# Fitting a helical minibinder to a Cohaesibacter Asp/Glu racemase

This site on the Asp/Glu racemase from Cohaesibacter posed a mixed chemical problem. Aromatic and aliphatic side chains lay among serines, asparagines and acids, so a binder had to cover greasy surface without stranding polar groups. The starting point was a three-helix, 64-residue minibinder. All structures and effects on binding below were computed, and none was measured.

Target sequence: MSFSFLHSANSNIALFSKALEGAGVEPQQHVVRNDLLLEVTAKGQIDAPLSEAISAAITTTAKDVDLVLLTCSSLSPVADTLKADGVPVERTDGLLARAVLGDALAKGEGSKLVILVAAPTTTGLTRSLFERCRAEMGADRVPLEVELLPNVWDIFLSGDVEGYKSALTKALDRFLATSDASHIALGQASMGPALDGCSDPKAAAVWTVAGATRDFLTASDQAL

Starting binder: GPSEREIQSILFRRYYELQQLIREDPDDDENAEEEYRLFKAVIDAMSRYLDEEDLDDFLFYMAS

Modelled complex:
Amino acid sequence: MSFSFLHSANSNIALFSKALEGAGVEPQQHVVRNDLLLEVTAKGQIDAPLSEAISAAITTTAKDVDLVLLTCSSLSPVADTLKADGVPVERTDGLLARAVLGDALAKGEGSKLVILVAAPTTTGLTRSLFERCRAEMGADRVPLEVELLPNVWDIFLSGDVEGYKSALTKALDRFLATSDASHIALGQASMGPALDGCSDPKAAAVWTVAGATRDFLTASDQAL
Amino acid sequence: GPSEREIQSILFRRYYELQQLIREDPDDDENAEEEYRLFKAVIDAMSRYLDEEDLDDFLFYMAS
Repeated sequence: MSFSFLHSANSNIALFSKALEGAGVEPQQHVVRNDLLLEVTAKGQIDAPLSEAISAAITTTAKDVDLVLLTCSSLSPVADTLKADGVPVERTDGLLARAVLGDALAKGEGSKLVILVAAPTTTGLTRSLFERCRAEMGADRVPLEVELLPNVWDIFLSGDVEGYKSALTKALDRFLATSDASHIALGQASMGPALDGCSDPKAAAVWTVAGATRDFLTASDQAL
Repeated sequence: GPSEREIQSILFRRYYELQQLIREDPDDDENAEEEYRLFKAVIDAMSRYLDEEDLDDFLFYMAS
């Protein structure tokens, strides 16, 4: 299967490339469209012209590949519409949601999924995505919580990006030490690298957007 | 004058505050047009103050 990435930031290139190291699959290209992200943010919604622009970006990226992976949650409602219309696009946050919910559903009794977010602005979007995926999969018996990690986002907003990354690792370790959840997922792709600094052995079992994307691509390559 | 960290804090918080304001009232009224203009002005200011790599990192953490 050939595929390409559509991102909203250049830093996603390194994030997903690292996740695919040693996987035996490579994208044909990485397309970055931060302008589309900024327009969605500036408008607070996806109006018809913006929907057309996002659709064009997806379909142009899809021209020479079997699949486009859209890594921006803010643009992904358009991907949902296009996928329903037969366009070969997957949103990577949806790949995470379906993978972790599927595993939790298969566990059955005693399953509990917690999705962690660092930015308050992502709590509602994350909850909506995971609840929708849970319903579509018939997994409503899986308890699901979205939890905002305390006291990390103000560090980011202070301009201290390195301090934010360090604080995120510490907040993750504290959460892991006390959580009884059977499944823990990180709702923001950018949170994944913070796991590398964690001391708690449960960090190795945390579900990430980039990890779920790797697993999807390697499973899809087997089917080819 | 203010430090680089203080300037970044002002810009990051302004972006975040406008993002929240815009999301709460995205309707096509007089406030939406003004909010759009203000948001574009914040992006313009960030582009002048932050180099390309720092702006990209900001967007990466804000949206990913």

Each round made several swaps in the working design, meaning the best so far. Target residues are marked as such, and all others belong to the binder.

## Contacts across the three helices

Bottom line on round 1, R5Q, Y15H, F39Q and D56Y: much poorer predicted binding. No reliable pose emerged. The swaps had removed R5's salt bridge to target D160, the Y15 and F39 rings against target T41, and the D56 carboxylate near target S11. Any of these could have mattered.

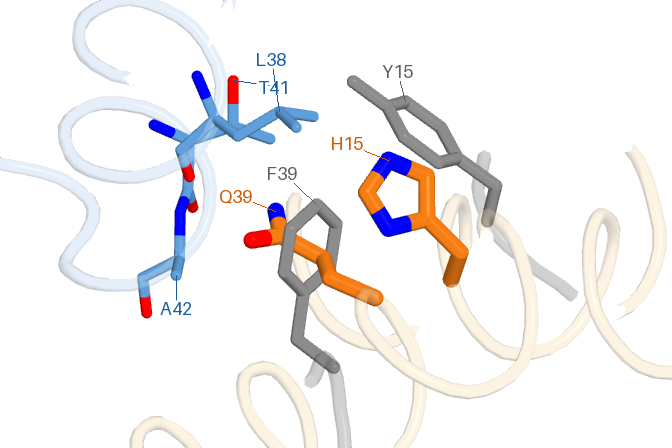
F39Q and Y15H overlaid on the earlier pose near target L38, T41 and A42, with old side chains gray, new ones orange and target residues blue. These views use one predicted model apiece and draw its polar contacts as dashes; the description keeps to bonds found in a majority of the models.

Round 2, with F12Q, R13K, K40R and L59M, was predicted to bind far more loosely. K13 and R40 preserved their predecessors' contacts, and M59 added target L38. Q12, however, traded packing on target F156, L157 and G159 for one backbone hydrogen bond, plausibly a poor exchange on a greasy patch.

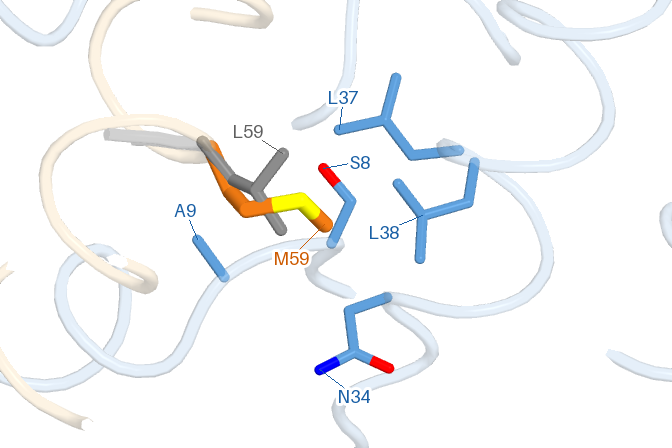
L59M beside target N34, L37 and L38.

## The aromatic face

In the model, round 3's Y16F, K40T, F58L and Y61W appeared to compromise binding badly. F16 and L58 still packed, but T40 lost the salt bridge to target E39. W61 gained a backbone hydrogen bond to target Q188 while losing target V161, so a larger ring did not simply cover more.

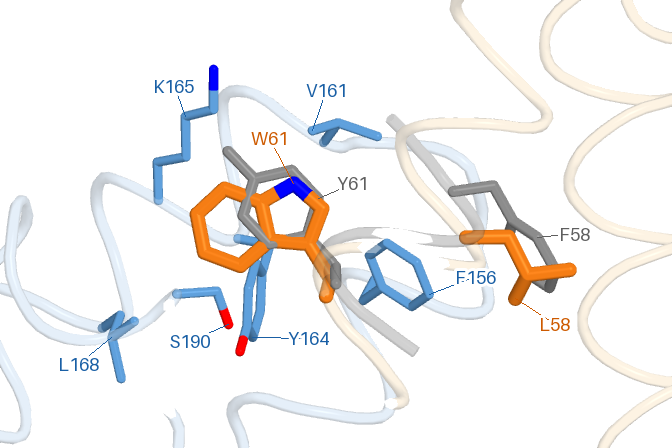
Y61W and F58L near target F156, V161, Y164 and K165.

For S9L, F58L, Y61E and S64V in round 4, the bottom line was much weaker predicted binding. L9 and V64 lost the serines' hydrogen bonds, and L58 only grazed target F156. E61 hydrogen-bonded to target S190 but put a charge among aromatic rings, where shedding water was probably costly.

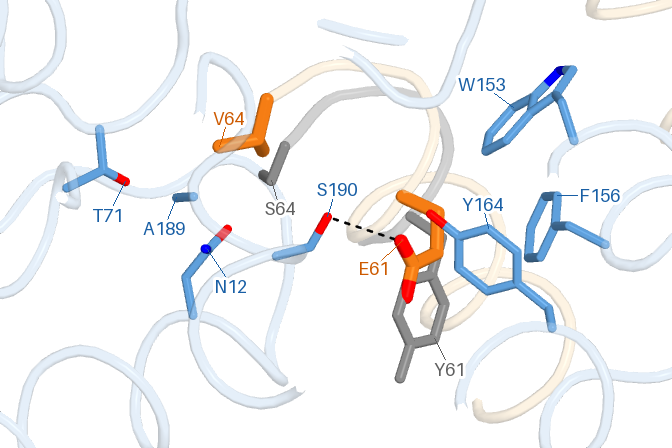
Y61E and S64V near target W153, F156, Y164 and A189.

Round 5 brought I22Y, P26H, Y36W and Y61L, and a binder expected to be far looser. Y22 gained a hydrogen bond to target K43's backbone, but H26 made no lasting contact and W36 lost target E39. L61 reached only target F156 and Y164, suggesting that greasiness alone could not replace tyrosine's reach.

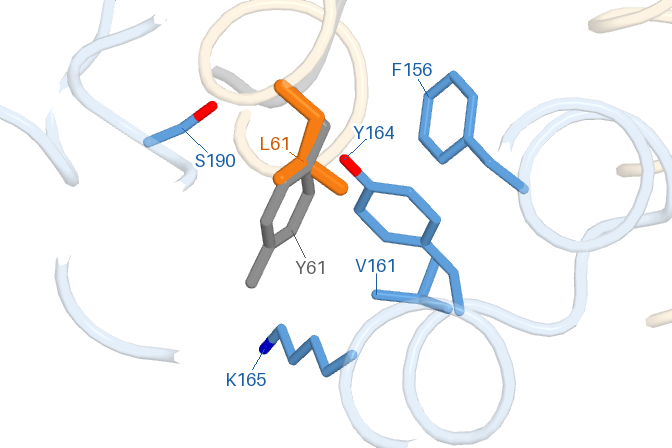
Y61L near target F156, V161 and Y164.

As modelled, Y16K, F39L, D57E and F58H in round 6 hurt binding severely, leaving no dependable pose. Three aromatics changed together, including Y16, which had rested on target T121, W153 and L157. Lysine seemed ill suited to that largely nonpolar surface, although it was never tested alone.

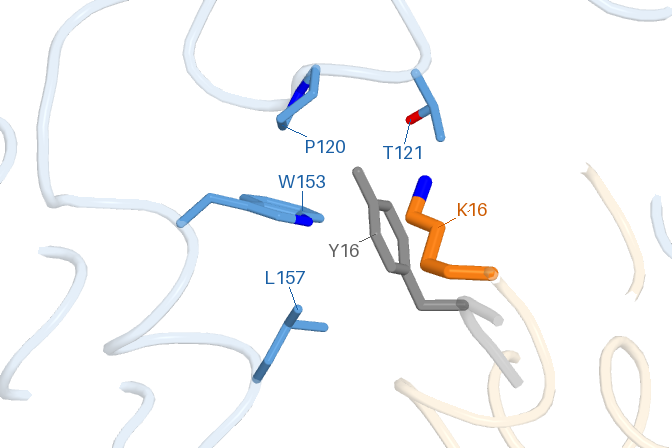
Y16K overlaid on the earlier pose near target T121, W153 and L157.

Bottom line on round 7, S3T, F12Y, P26V and A63S: improved predicted binding. Y12 kept the ring's packing on target F156, L157 and G159, while S63 added a hydrogen bond to target S8. T3 made no steady contact, V26 lost proline's contact with target Q45, and S64 lost two hydrogen bonds. The contacts did not single out a cause. All four swaps entered the working design.

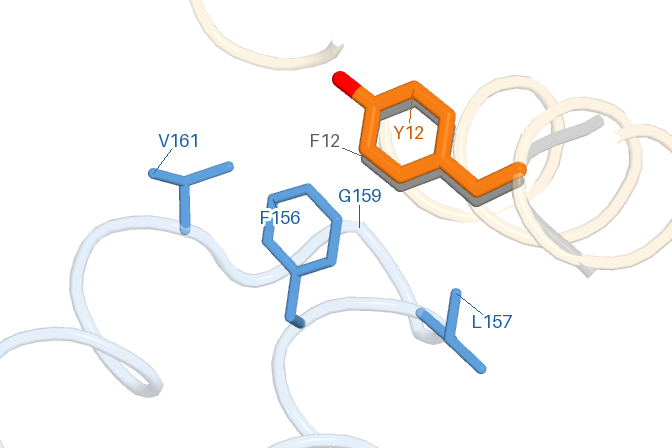
F12Y against target F156, L157 and G159.

## Helix 3 and its neighbors

Round 8's L59I, F60W, S63R and S64P gave a binder predicted to be far looser, with no trustworthy pose. F60 had fitted against target S11, N12, L15 and S190. Tryptophan and arginine may have crowded this region, while proline removed a backbone hydrogen-bond donor.

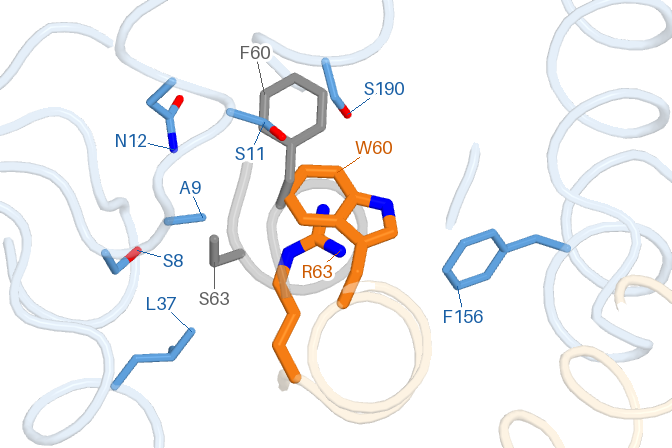
F60W and S63R overlaid on the earlier pose near target S8, S11, N12 and L37.

By computation, round 9's Q19S, Y36F, D56H and F60H sharply undermined binding, and the placement was uncertain. F36 lacked the hydroxyl that could bond to target E39. The histidines replaced a nonpolar ring and an aspartate that had hydrogen-bonded to the backbone of target N10 and S11.

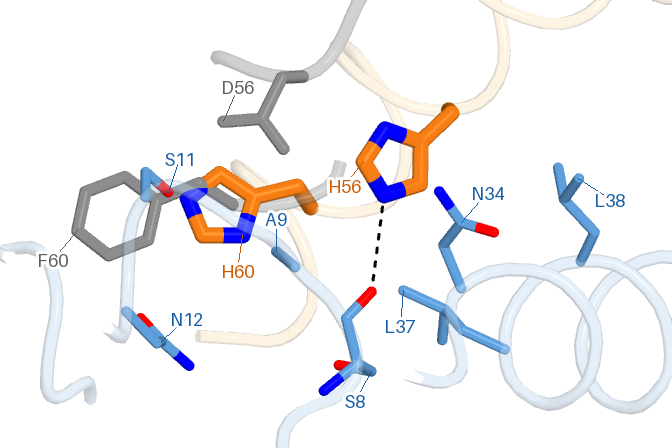
F60H and D56H near target A9, S11 and N12.

The verdict on Y12W, V26P, I43V and F60V in round 10 was much poorer predicted binding, again without a credible pose. P26 merely restored the starting residue. The other swaps enlarged one packing side chain and shrank two, and valine may have underfilled F60's site.

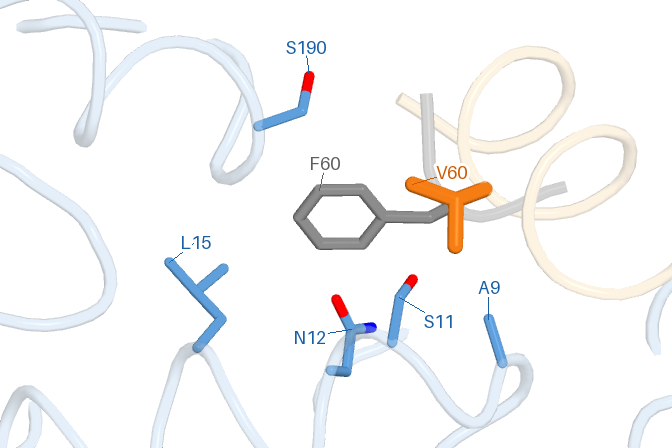
F60V near target S11, N12, L15 and S190.

With Q8E, S9R, D57N and L59V, round 11 was expected to bind far less tightly. E8 stayed marginal and R9 still touched target S158. N57 lost the hydrogen bond to target S11, and the shorter V59 no longer reached target N34. Both losses could have loosened helix 3.

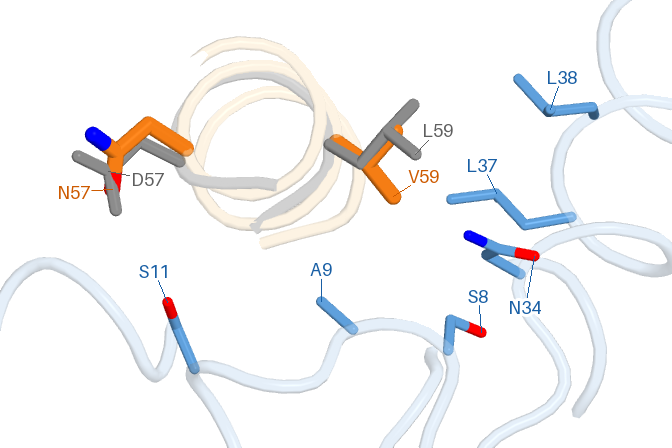
L59V and D57N near target S11, N34 and L37.

## Helix 1 and the interface rim

In the predictions, round 12's R5K, V26F, I43V and S63N damaged binding heavily. K5 kept its charge but replaced the salt bridge to target D160 with a hydrogen bond to target G159's backbone, and F26 lost steady contact. V43 actually touched more of the target, and N63 switched its hydrogen bond from target S8 to target S74, so the contacts explained the drop only partly.

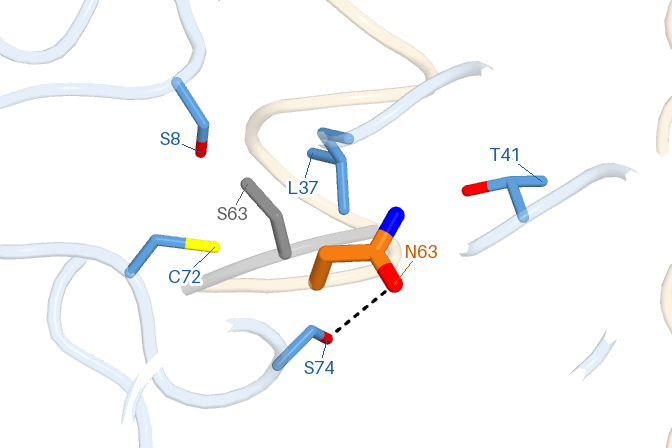
S63N near target S8, L37 and S74.

Bottom line on round 13, R5Y, Q19W, V26Q and L59I: poorer predicted binding, though less drastically so. Y5 could not form the salt bridge, and I59 lost target L37. Q26 stayed on target G44, while W19 spanned target T41 and T121, perhaps offsetting some of the loss.

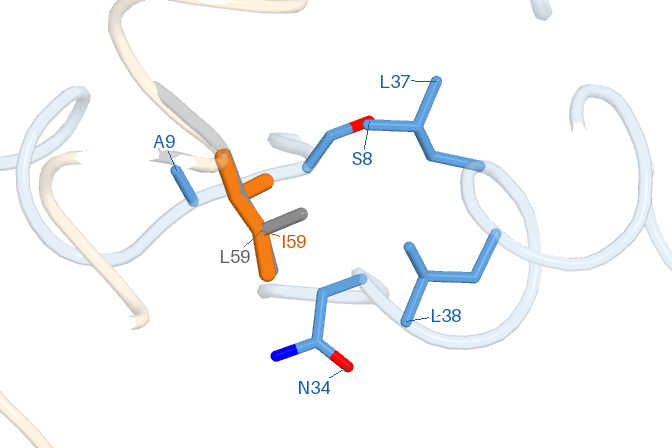
L59I near target N34, L37 and L38.

Round 14 combined Q8K, S9N, Q19M and Q20V, and was predicted to bind more tightly. K8 packed on target G159, N9 stayed on target S158, and V20 largely withdrew from target T121. M19 reached both target T41 and T121, its flexible nonpolar chain plausibly suiting their methyl groups. The unchanged Y16 gained hydrogen bonds to target T121, while D57 lost its bond to target S11. No swap was isolated, and all four were carried forward.

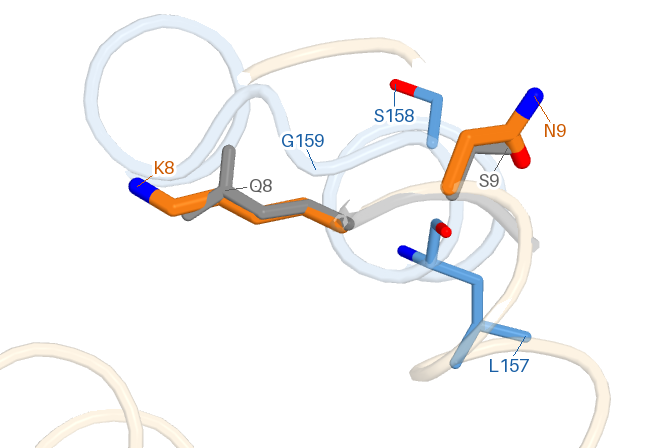
S9N and Q8K beside target L157, S158 and G159.

## Where helices 1 and 3 met the target

As computed, K8D, V20Y, F60S and S64F in round 15 weakened binding greatly, and no convincing pose was found. D8 reversed a charge near the loop carrying target D160, and Y20 added bulk at the rim. Helix 3 lost its ring at position 60, which a new ring at the terminus evidently did not make up for.

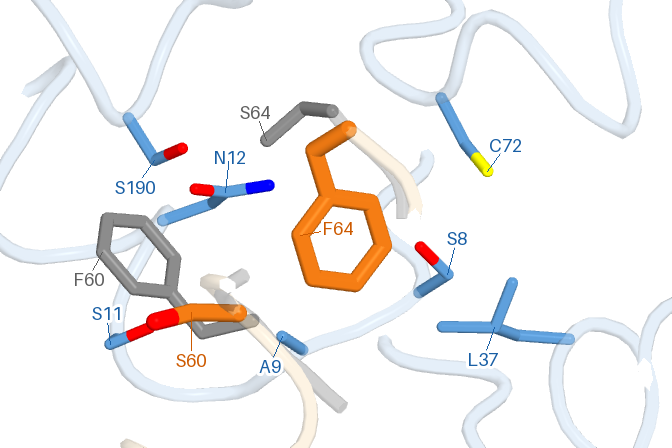
S64F and F60S near target S11, N12 and S190.

For round 16's R13W, F39M, D56N and F58W, the upshot was much poorer predicted binding. W13 lost the salt bridge that R13 had by then formed with target D154. M39 lost target T41, although W58 reached it, and N56 kept most of aspartate's hydrogen bonds without the charge. Y16's bonds to target T121 also disappeared, so the damage may have spread beyond the swapped positions.

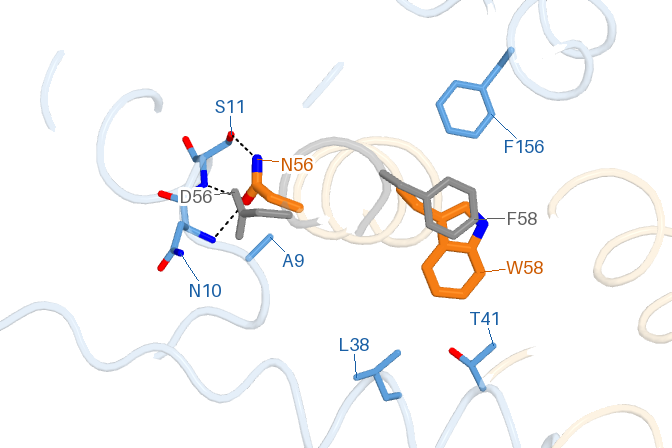
D56N and F58W near target N10, S11, T41 and F156.

Round 17, with Y12Q, Y15D, Y61E and S63T, was modelled as far looser and had no reliable pose. T63 added a branch beside target S73. More strikingly, three packing tyrosines became polar or acidic, which likely stripped nonpolar cover from target L157, L38 and F156.

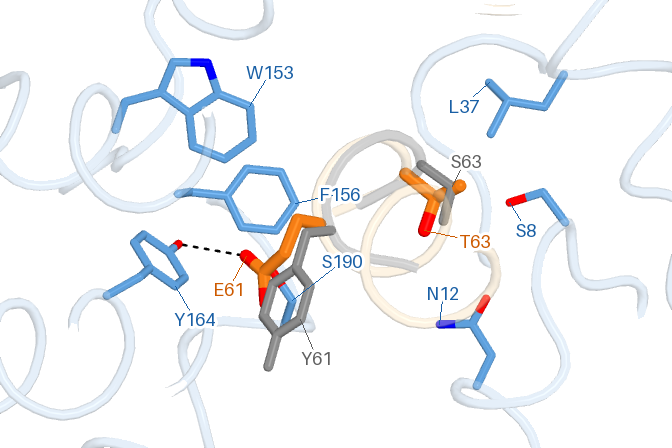
Y61E and S63T near target S8, W153, F156 and Y164.

## The whole interface

The best design came from round 14 and carried S3T, Q8K, S9N, F12Y, Q19M, Q20V, P26V and A63S. It had a confidently modelled interface and was predicted to bind better than the start.

Final binder: GPTEREIKNILYRRYYELMVLIREDVDDDENAEEEYRLFKAVIDAMSRYLDEEDLDDFLFYMSS

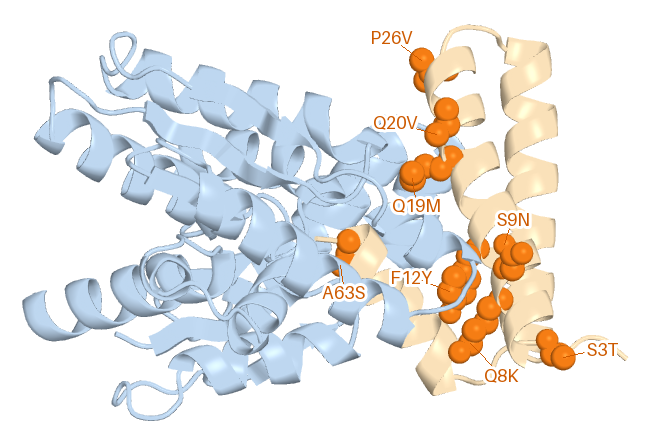
The final complex, with the target pale blue, the binder pale orange and side chains that differ from the start as orange spheres.

Because the swaps came in groups, each preference remained an inference. The predictions favored aromatic cover for the target's W153, F156, L157 and Y164 patch, supplied by Y12, Y16, F58 and Y61. They favored F60 against target N12 and L15, leucine at 59, and Y15, M19 and F39 around target T41.

Around that packing, the favored polar groups were R5 for target D160, R13 for target D154, Y36 and K40 for target E39, and D56 for target N10 and S11. Small serines sat at 63 and 64.

The predictions argued against replacing the rings with polar or charged groups, resizing F60, giving up salt bridges or crowding the C-terminus. Extra hydrogen bonds did not rescue designs that had surrendered aromatic packing.